How can a small helical protein grip a surface that mixes oily side chains, exposed strand backbone and charged lysines? It must cover the nonpolar parts without leaving polar groups stranded. The target here is an autophagy-related protein from Paramecium, possibly a single domain of it.

Target sequence: MFQTKTKQKSFRELHTVQERQAIFKDKISHYPDMIPVILEKHPKSKIQHLNKQLYFLPQNIDIYFRMIQFRDTIKSTLQISSKQSLYFHIGNQVLPEDIKLADIYEKKKDSEDGFLYITFSDLEVFGFNSN

Starting binder: EEEEEEEEEEERKRRYRRGFRRFMKLFTKLMKIVVNAEKKGRKKLTPEERKEVRKYLKEIYKIYKKYDGDDDDEVNSMKFAIRLFLNKFKKYIQ

Modelled complex:
Amino acid sequence: MFQTKTKQKSFRELHTVQERQAIFKDKISHYPDMIPVILEKHPKSKIQHLNKQLYFLPQNIDIYFRMIQFRDTIKSTLQISSKQSLYFHIGNQVLPEDIKLADIYEKKKDSEDGFLYITFSDLEVFGFNSN
Amino acid sequence: EEEEEEEEEEERKRRYRRGFRRFMKLFTKLMKIVVNAEKKGRKKLTPEERKEVRKYLKEIYKIYKKYDGDDDDEVNSMKFAIRLFLNKFKKYIQ
Repeated sequence: MFQTKTKQKSFRELHTVQERQAIFKDKISHYPDMIPVILEKHPKSKIQHLNKQLYFLPQNIDIYFRMIQFRDTIKSTLQISSKQSLYFHIGNQVLPEDIKLADIYEKKKDSEDGFLYITFSDLEVFGFNSN
Repeated sequence: EEEEEEEEEEERKRRYRRGFRRFMKLFTKLMKIVVNAEKKGRKKLTPEERKEVRKYLKEIYKIYKKYDGDDDDEVNSMKFAIRLFLNKFKKYIQ
């Protein structure tokens, strides 16, 4: 059954730093060449959230998987119209559609737990919007 | 009883890890075919390439079916990677 659209606790809200570090250590020990991504809906976005937050994505194949492919995949997974705008952020920075995941991972992975935190939203800019 | 449940859970986790690693090998073979076709500017796969892609997708599907309905991180990641592939390379599998 699909979860409600209203509220999902973030991965950081569900897990302490120590728990996240343990999860990361366990998964990387088994999949050292994968990119561990936390993929979440921004809490202020009206779009549906995903049922799961943790994704392991192949590092060596990402030369063909860009944020645009992630956008299309999330839209199809959530059965959202192809015309619905969808943007990705790390912190307050919006990600370009043509950026490679592996390049982002090395530059933007979380220094405390090692996960790459990406949020998706129907709004292009958070925190920089003067509206 | 508690010891027996822990052994069964560890066996289940080992099966998921083996299945996921096998999935990754198959997925890599699948990607090599479509990436090569795209680098060469081809809009369609050759009949032999298409046959191989279908074979690998069938093998991946067998792995997926074994764990269907499970909510393990490995299963979730496999499902997402397959969706990524299908959405980007749909033109090659028809």

All structures and binding effects here come from computation, not experiment. Each step swaps binder residues in the template, the best design so far, and is compared with it.

## Step 1: Position 83

R83, in the binder's third helix, rests on target T77. What does R83->V do?

The calculation sees little difference, and the template stays. Valine touches target T73 instead, suggesting that the long, charged side chain is dispensable.

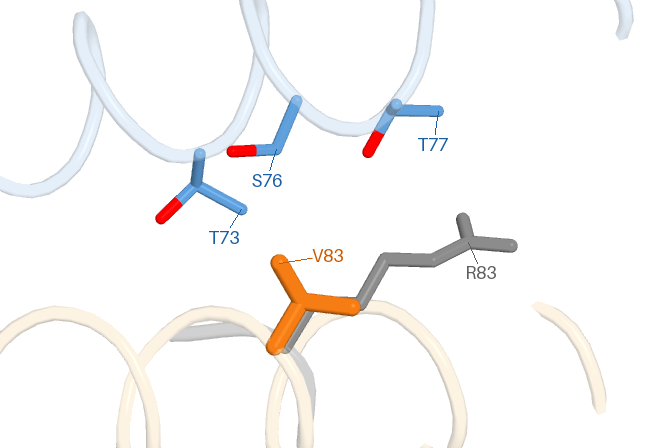
R83->V near target T73, S76 and T77, with the old side chain gray, the new one orange and target residues blue. Throughout, dashed lines are the polar contacts of just the one model drawn; the text counts only contacts that most of the models share.

## Step 2: Position 84

In the same helix, L84 contacts target F65, Q69, F70 and T73. How does L84->F fare?

It is predicted to bind better and becomes the template. The ring meets target Y64, Q69 and T73; its broader face may cover this patch more fully.

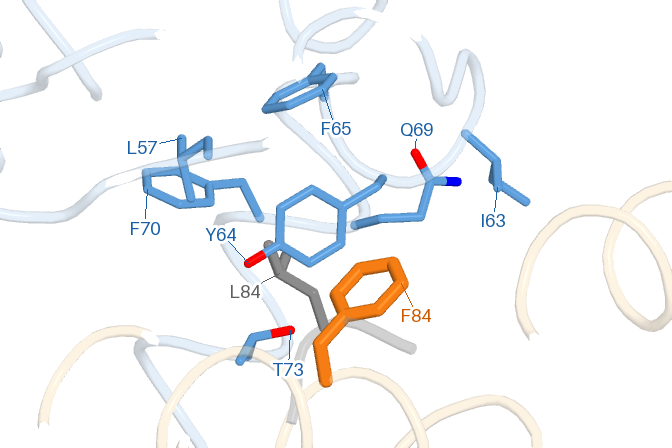
L84->F among target Y64, F65, Q69, F70 and T73.

## Step 3: Positions 17, 28 and 81

In the first helix, R17 hydrogen-bonds to target H30 and leans on Y31, while T28 touches target I61. Binder A81, in the third, has no steady partner. What follows from R17->Q, T28->I and A81->L?

The calculation favors the trio, and all are carried forward. Glutamine keeps arginine's contacts, isoleucine meets target N60, and leucine reaches target P58. Added nonpolar coverage may help, though no swap can be credited alone.

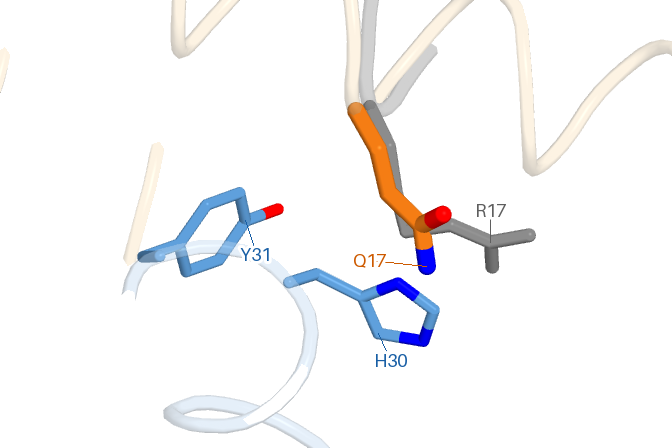
R17->Q beside target H30 and Y31.

## Step 4: Positions 73, 74 and 80

Binder D73 and E74 form salt bridges with target K52 and K27, respectively, while F80 nestles among target Y55, L57, F70, T73 and I74. What about D73->N, E74->Y and F80->K?

The variant is predicted to bind far worse and has no reliable placement. Removing the acids and pushing charge into an oily pocket could both contribute.

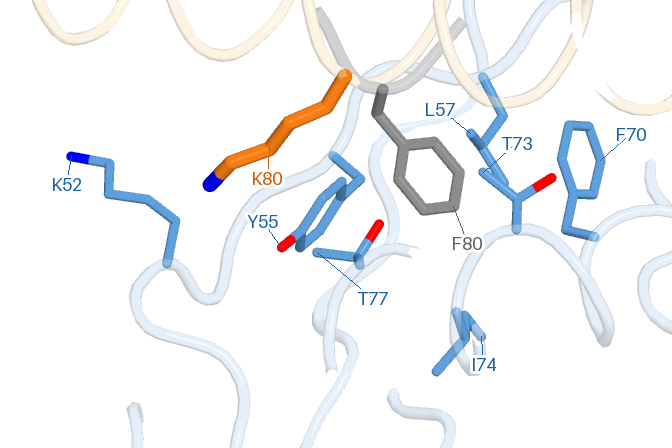
F80->K, laid onto the earlier design's pose, near target Y55, L57, F70 and I74.

## Step 5: Position 81

Binder L81 lies against target P58. What happens with L81->K?

The calculation strongly disfavors it and yields no trustworthy binding arrangement. Lysine probably sheds water here without finding a compensating partner.

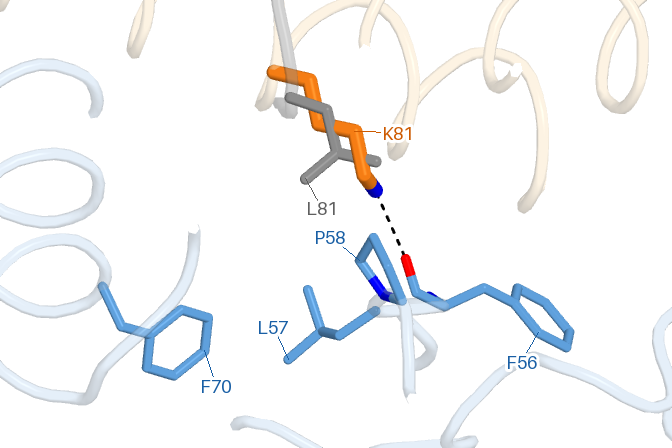
L81->K near target F56, L57, P58 and F70.

## Step 6: Position 77

Binder S77 touches target F56 and hydrogen-bonds to its backbone. How does S77->E compare?

It is far inferior by the score. Glutamate retains a backbone bond and pairs with target K52, but binder D71 and D73 lose bonds to that lysine. The larger acid may crowd the strand and compete with its neighbors.

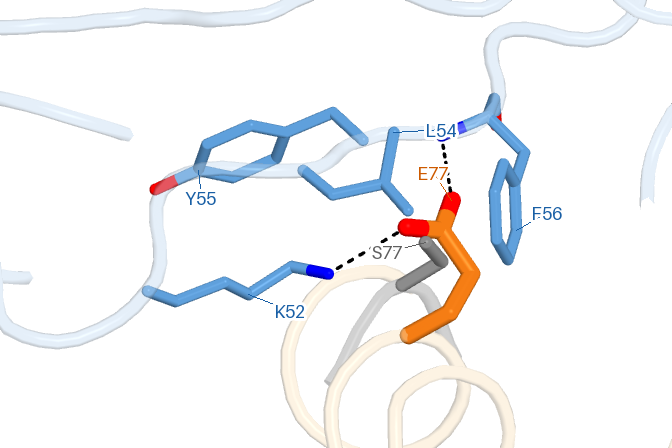
S77->E beside target K52, L54, Y55 and F56.

## Step 7: Positions 20, 32 and 71

In the first helix, F20 contacts target Y31, M34 and F56, and K32 touches target I63. Loop residue D71 bonds to target K52. What do F20->Y, K32->Y and D71->Y bring?

Predicted binding is much worse. Binder Y20 adds a hydrogen bond to the target's F56 backbone, but the other tyrosines find no lasting partner. Losing the grip on target K52 is one plausible cause.

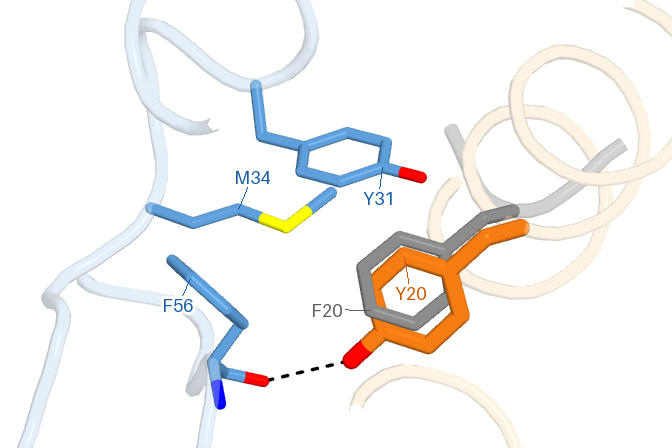
F20->Y against target Y31, M34 and F56.

## Step 8: Positions 17, 80 and 83

Binder Q17 bonds to target H30, F80 occupies its pocket, and R83 now lies along target T73, S76 and T77. What of Q17->R, F80->L and R83->L?

The calculation disfavors them. Arginine keeps glutamine's contacts, L83 only grazes the target, and L80 misses target L57 and I74. Since position 83 tolerated valine, an underfilled pocket is the likelier explanation.

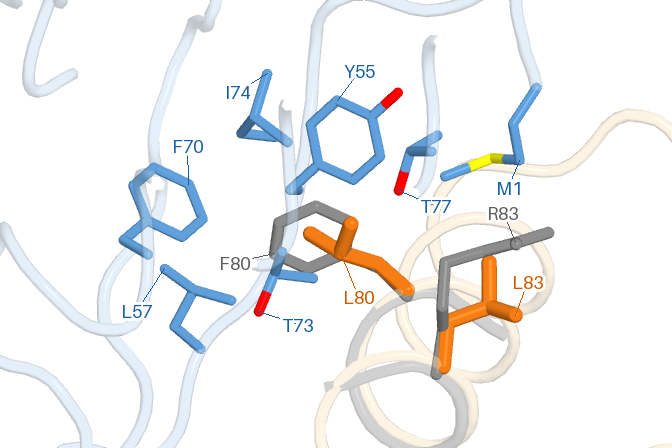
F80->L and R83->L near target Y55, L57, F70, I74 and T77.

## Step 9: Position 32

Binder K32 touches target I63. What does K32->F change?

Predicted binding is about level, so lysine stays. The ring settles against target D62, a charged neighbor that probably offers it little.

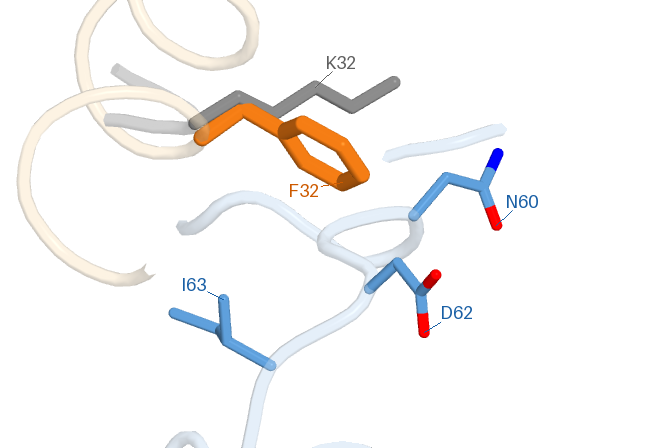
K32->F near target N60, D62 and I63.

## Step 10: Position 76

Binder N76 rests on target K52 and Y55. How does N76->A fare?

The score scarcely moves, and the template is unchanged. Alanine still touches target K52, so the amide appears optional.

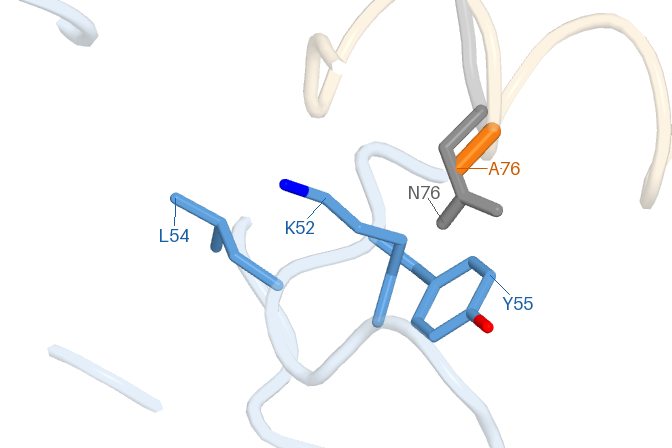
N76->A beside target K52, L54 and Y55.

## Step 11: Positions 72, 77 and 87

Binder D72 skims target K52, S77 bonds to the target's F56 backbone, and N87 bonds to target S76. What results from D72->Q, S77->V and N87->D?

The set is inferior by the score. Binder Q72 remains marginal and D87 bonds to target T73 and S76. Valine touches target Y55 and F56 but cannot supply serine's hydrogen bond, a plausible though unisolated cost.

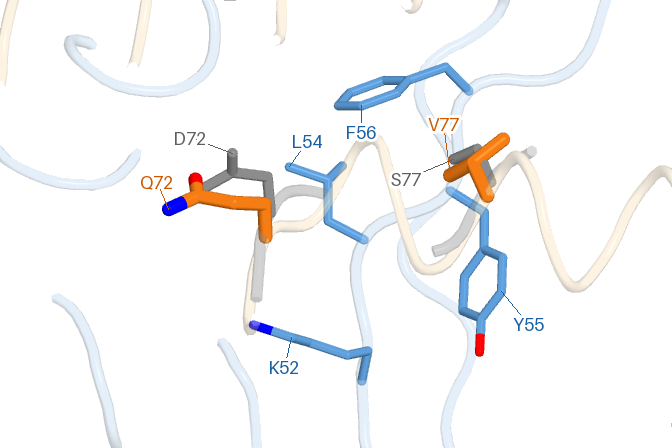
S77->V and D72->Q near target K52, Y55 and F56.

## Step 12: Position 31

M31, in the binder's first helix, leans on target F65. What does M31->K do?

It is predicted to bind worse. Lysine touches the same ring, so the contacts offer no explanation; its charge may suit this nonpolar spot poorly.

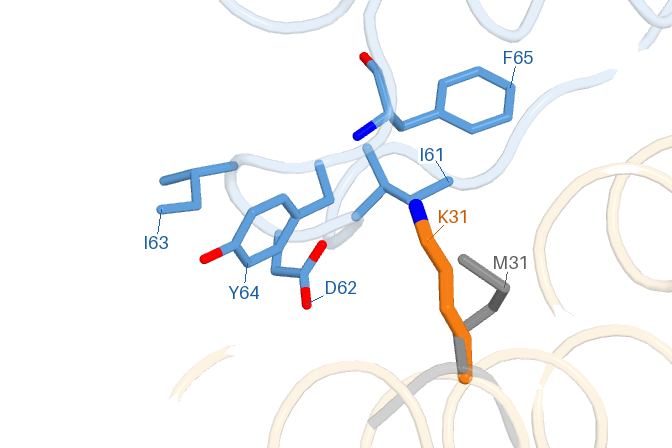
M31->K near target I63, Y64 and F65.

## Step 13: Position 76 again

Binder N76 still sits against target K52 and Y55. What about N76->L?

This swap is strongly disfavored by the calculation. Leucine touches target K52, while binder D71 and D73 lose bonds to it. Because alanine was tolerated, nonpolar bulk beside the lysine seems more at fault than the missing amide.

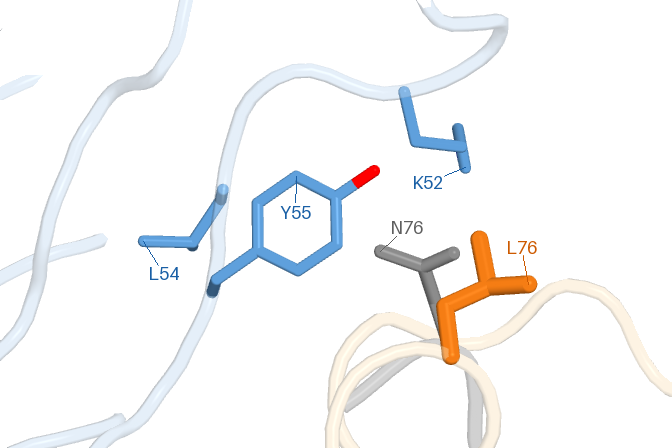
N76->L beside target K52, L54 and Y55.

## Step 14: Positions 76, 83 and 87

Binder N76 touches target K52 and Y55, while R83 and N87 hydrogen-bond to target T77 and S76, respectively. What follows from N76->A, R83->A and N87->V?

The calculation rates it about even, and the template stands. A76 keeps its neighbors, A83 makes only glancing contact, and V87 meets target D72. The lost hydrogen bonds apparently contribute little.

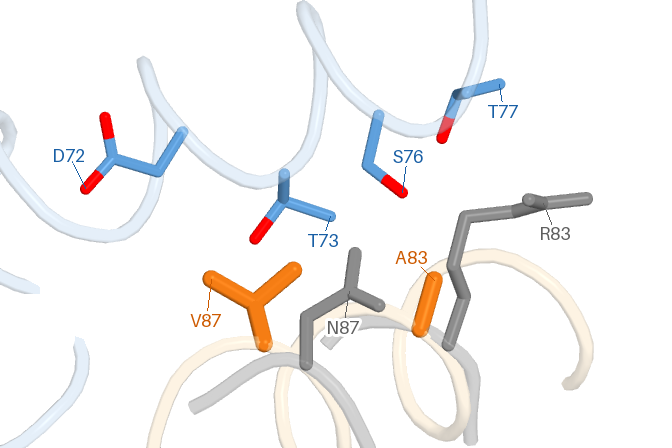
R83->A and N87->V near target D72, T73, S76 and T77.

## Step 15: Positions 20, 74 and 83

Binder F20 contacts target Y31, M34 and F56; E74 bonds to target K27 and Y31; R83 bonds to target T77. How do F20->Y, E74->N and R83->Y compare?

Together they are far inferior by the score. Y20 again bonds to the target's F56 backbone, and Y83 hardly engages. N74 holds target Y31 but loses the salt bridge. That loss or a poorly accommodated tyrosine could be responsible.

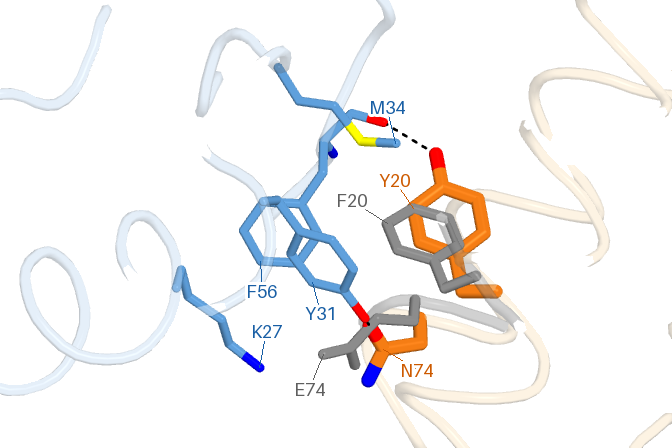
F20->Y and E74->N among target K27, Y31, M34 and F56.

## Step 16: Positions 32, 74 and 81

Binder K32 touches target I63, E74 holds target K27 and Y31, and L81 covers target P58. What do K32->R, E74->A and L81->A do?

The variant is predicted to bind much worse. R32 and A81 lack steady partners, and A74 merely brushes target Y31. Losing the salt bridge and uncovering the proline may both matter.

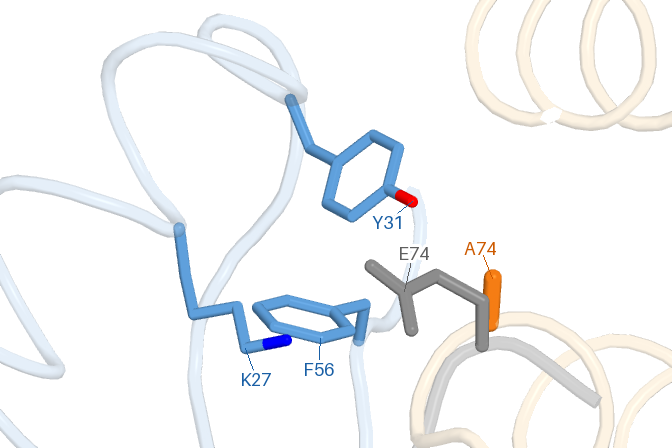
E74->A near target K27, Y31 and F56.

## What the target wants

The best design is the template from step 3, carrying R17->Q, T28->I, A81->L and L84->F. It is predicted to bind far better than the start, with a confidently modelled interface.

Final binder: EEEEEEEEEEERKRRYQRGFRRFMKLFIKLMKIVVNAEKKGRKKLTPEERKEVRKYLKEIYKIYKKYDGDDDDEVNSMKFLIRFFLNKFKKYIQ

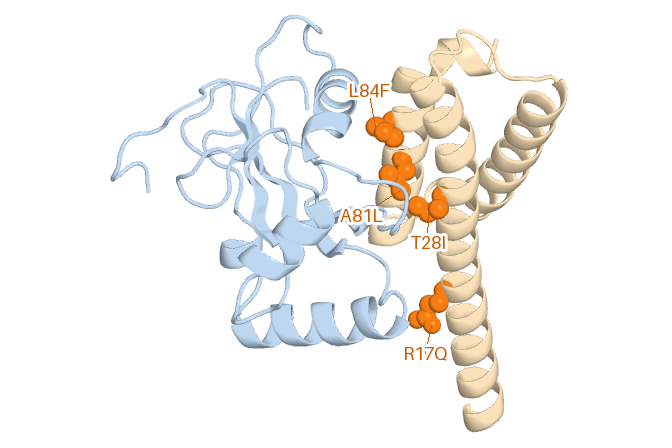
The final complex, target pale blue and binder pale orange, with side chains that differ from the start as orange spheres.

The predictions favor a nonpolar core on the binder: F80 in the pocket around target Y55, L57 and F70, F84 beside it, L81 over target P58, and M31 against target F65. Small, polar S77 suits the target's F56 backbone. Binder acids D71, D73 and E74 facing target K52 and K27, and F20 against target Y31 and M34, also seem worth keeping, though they changed only in combinations.

Binder positions 32, 83 and 87 look more forgiving, and 76 accepts alanine. The predictions argue against lysine at 31 or 81, glutamate at 77, leucine at 76 and, less certainly, a smaller or charged residue at 80. A new salt bridge or hydrogen bond is no guarantee of better predicted binding, especially when existing ones disappear.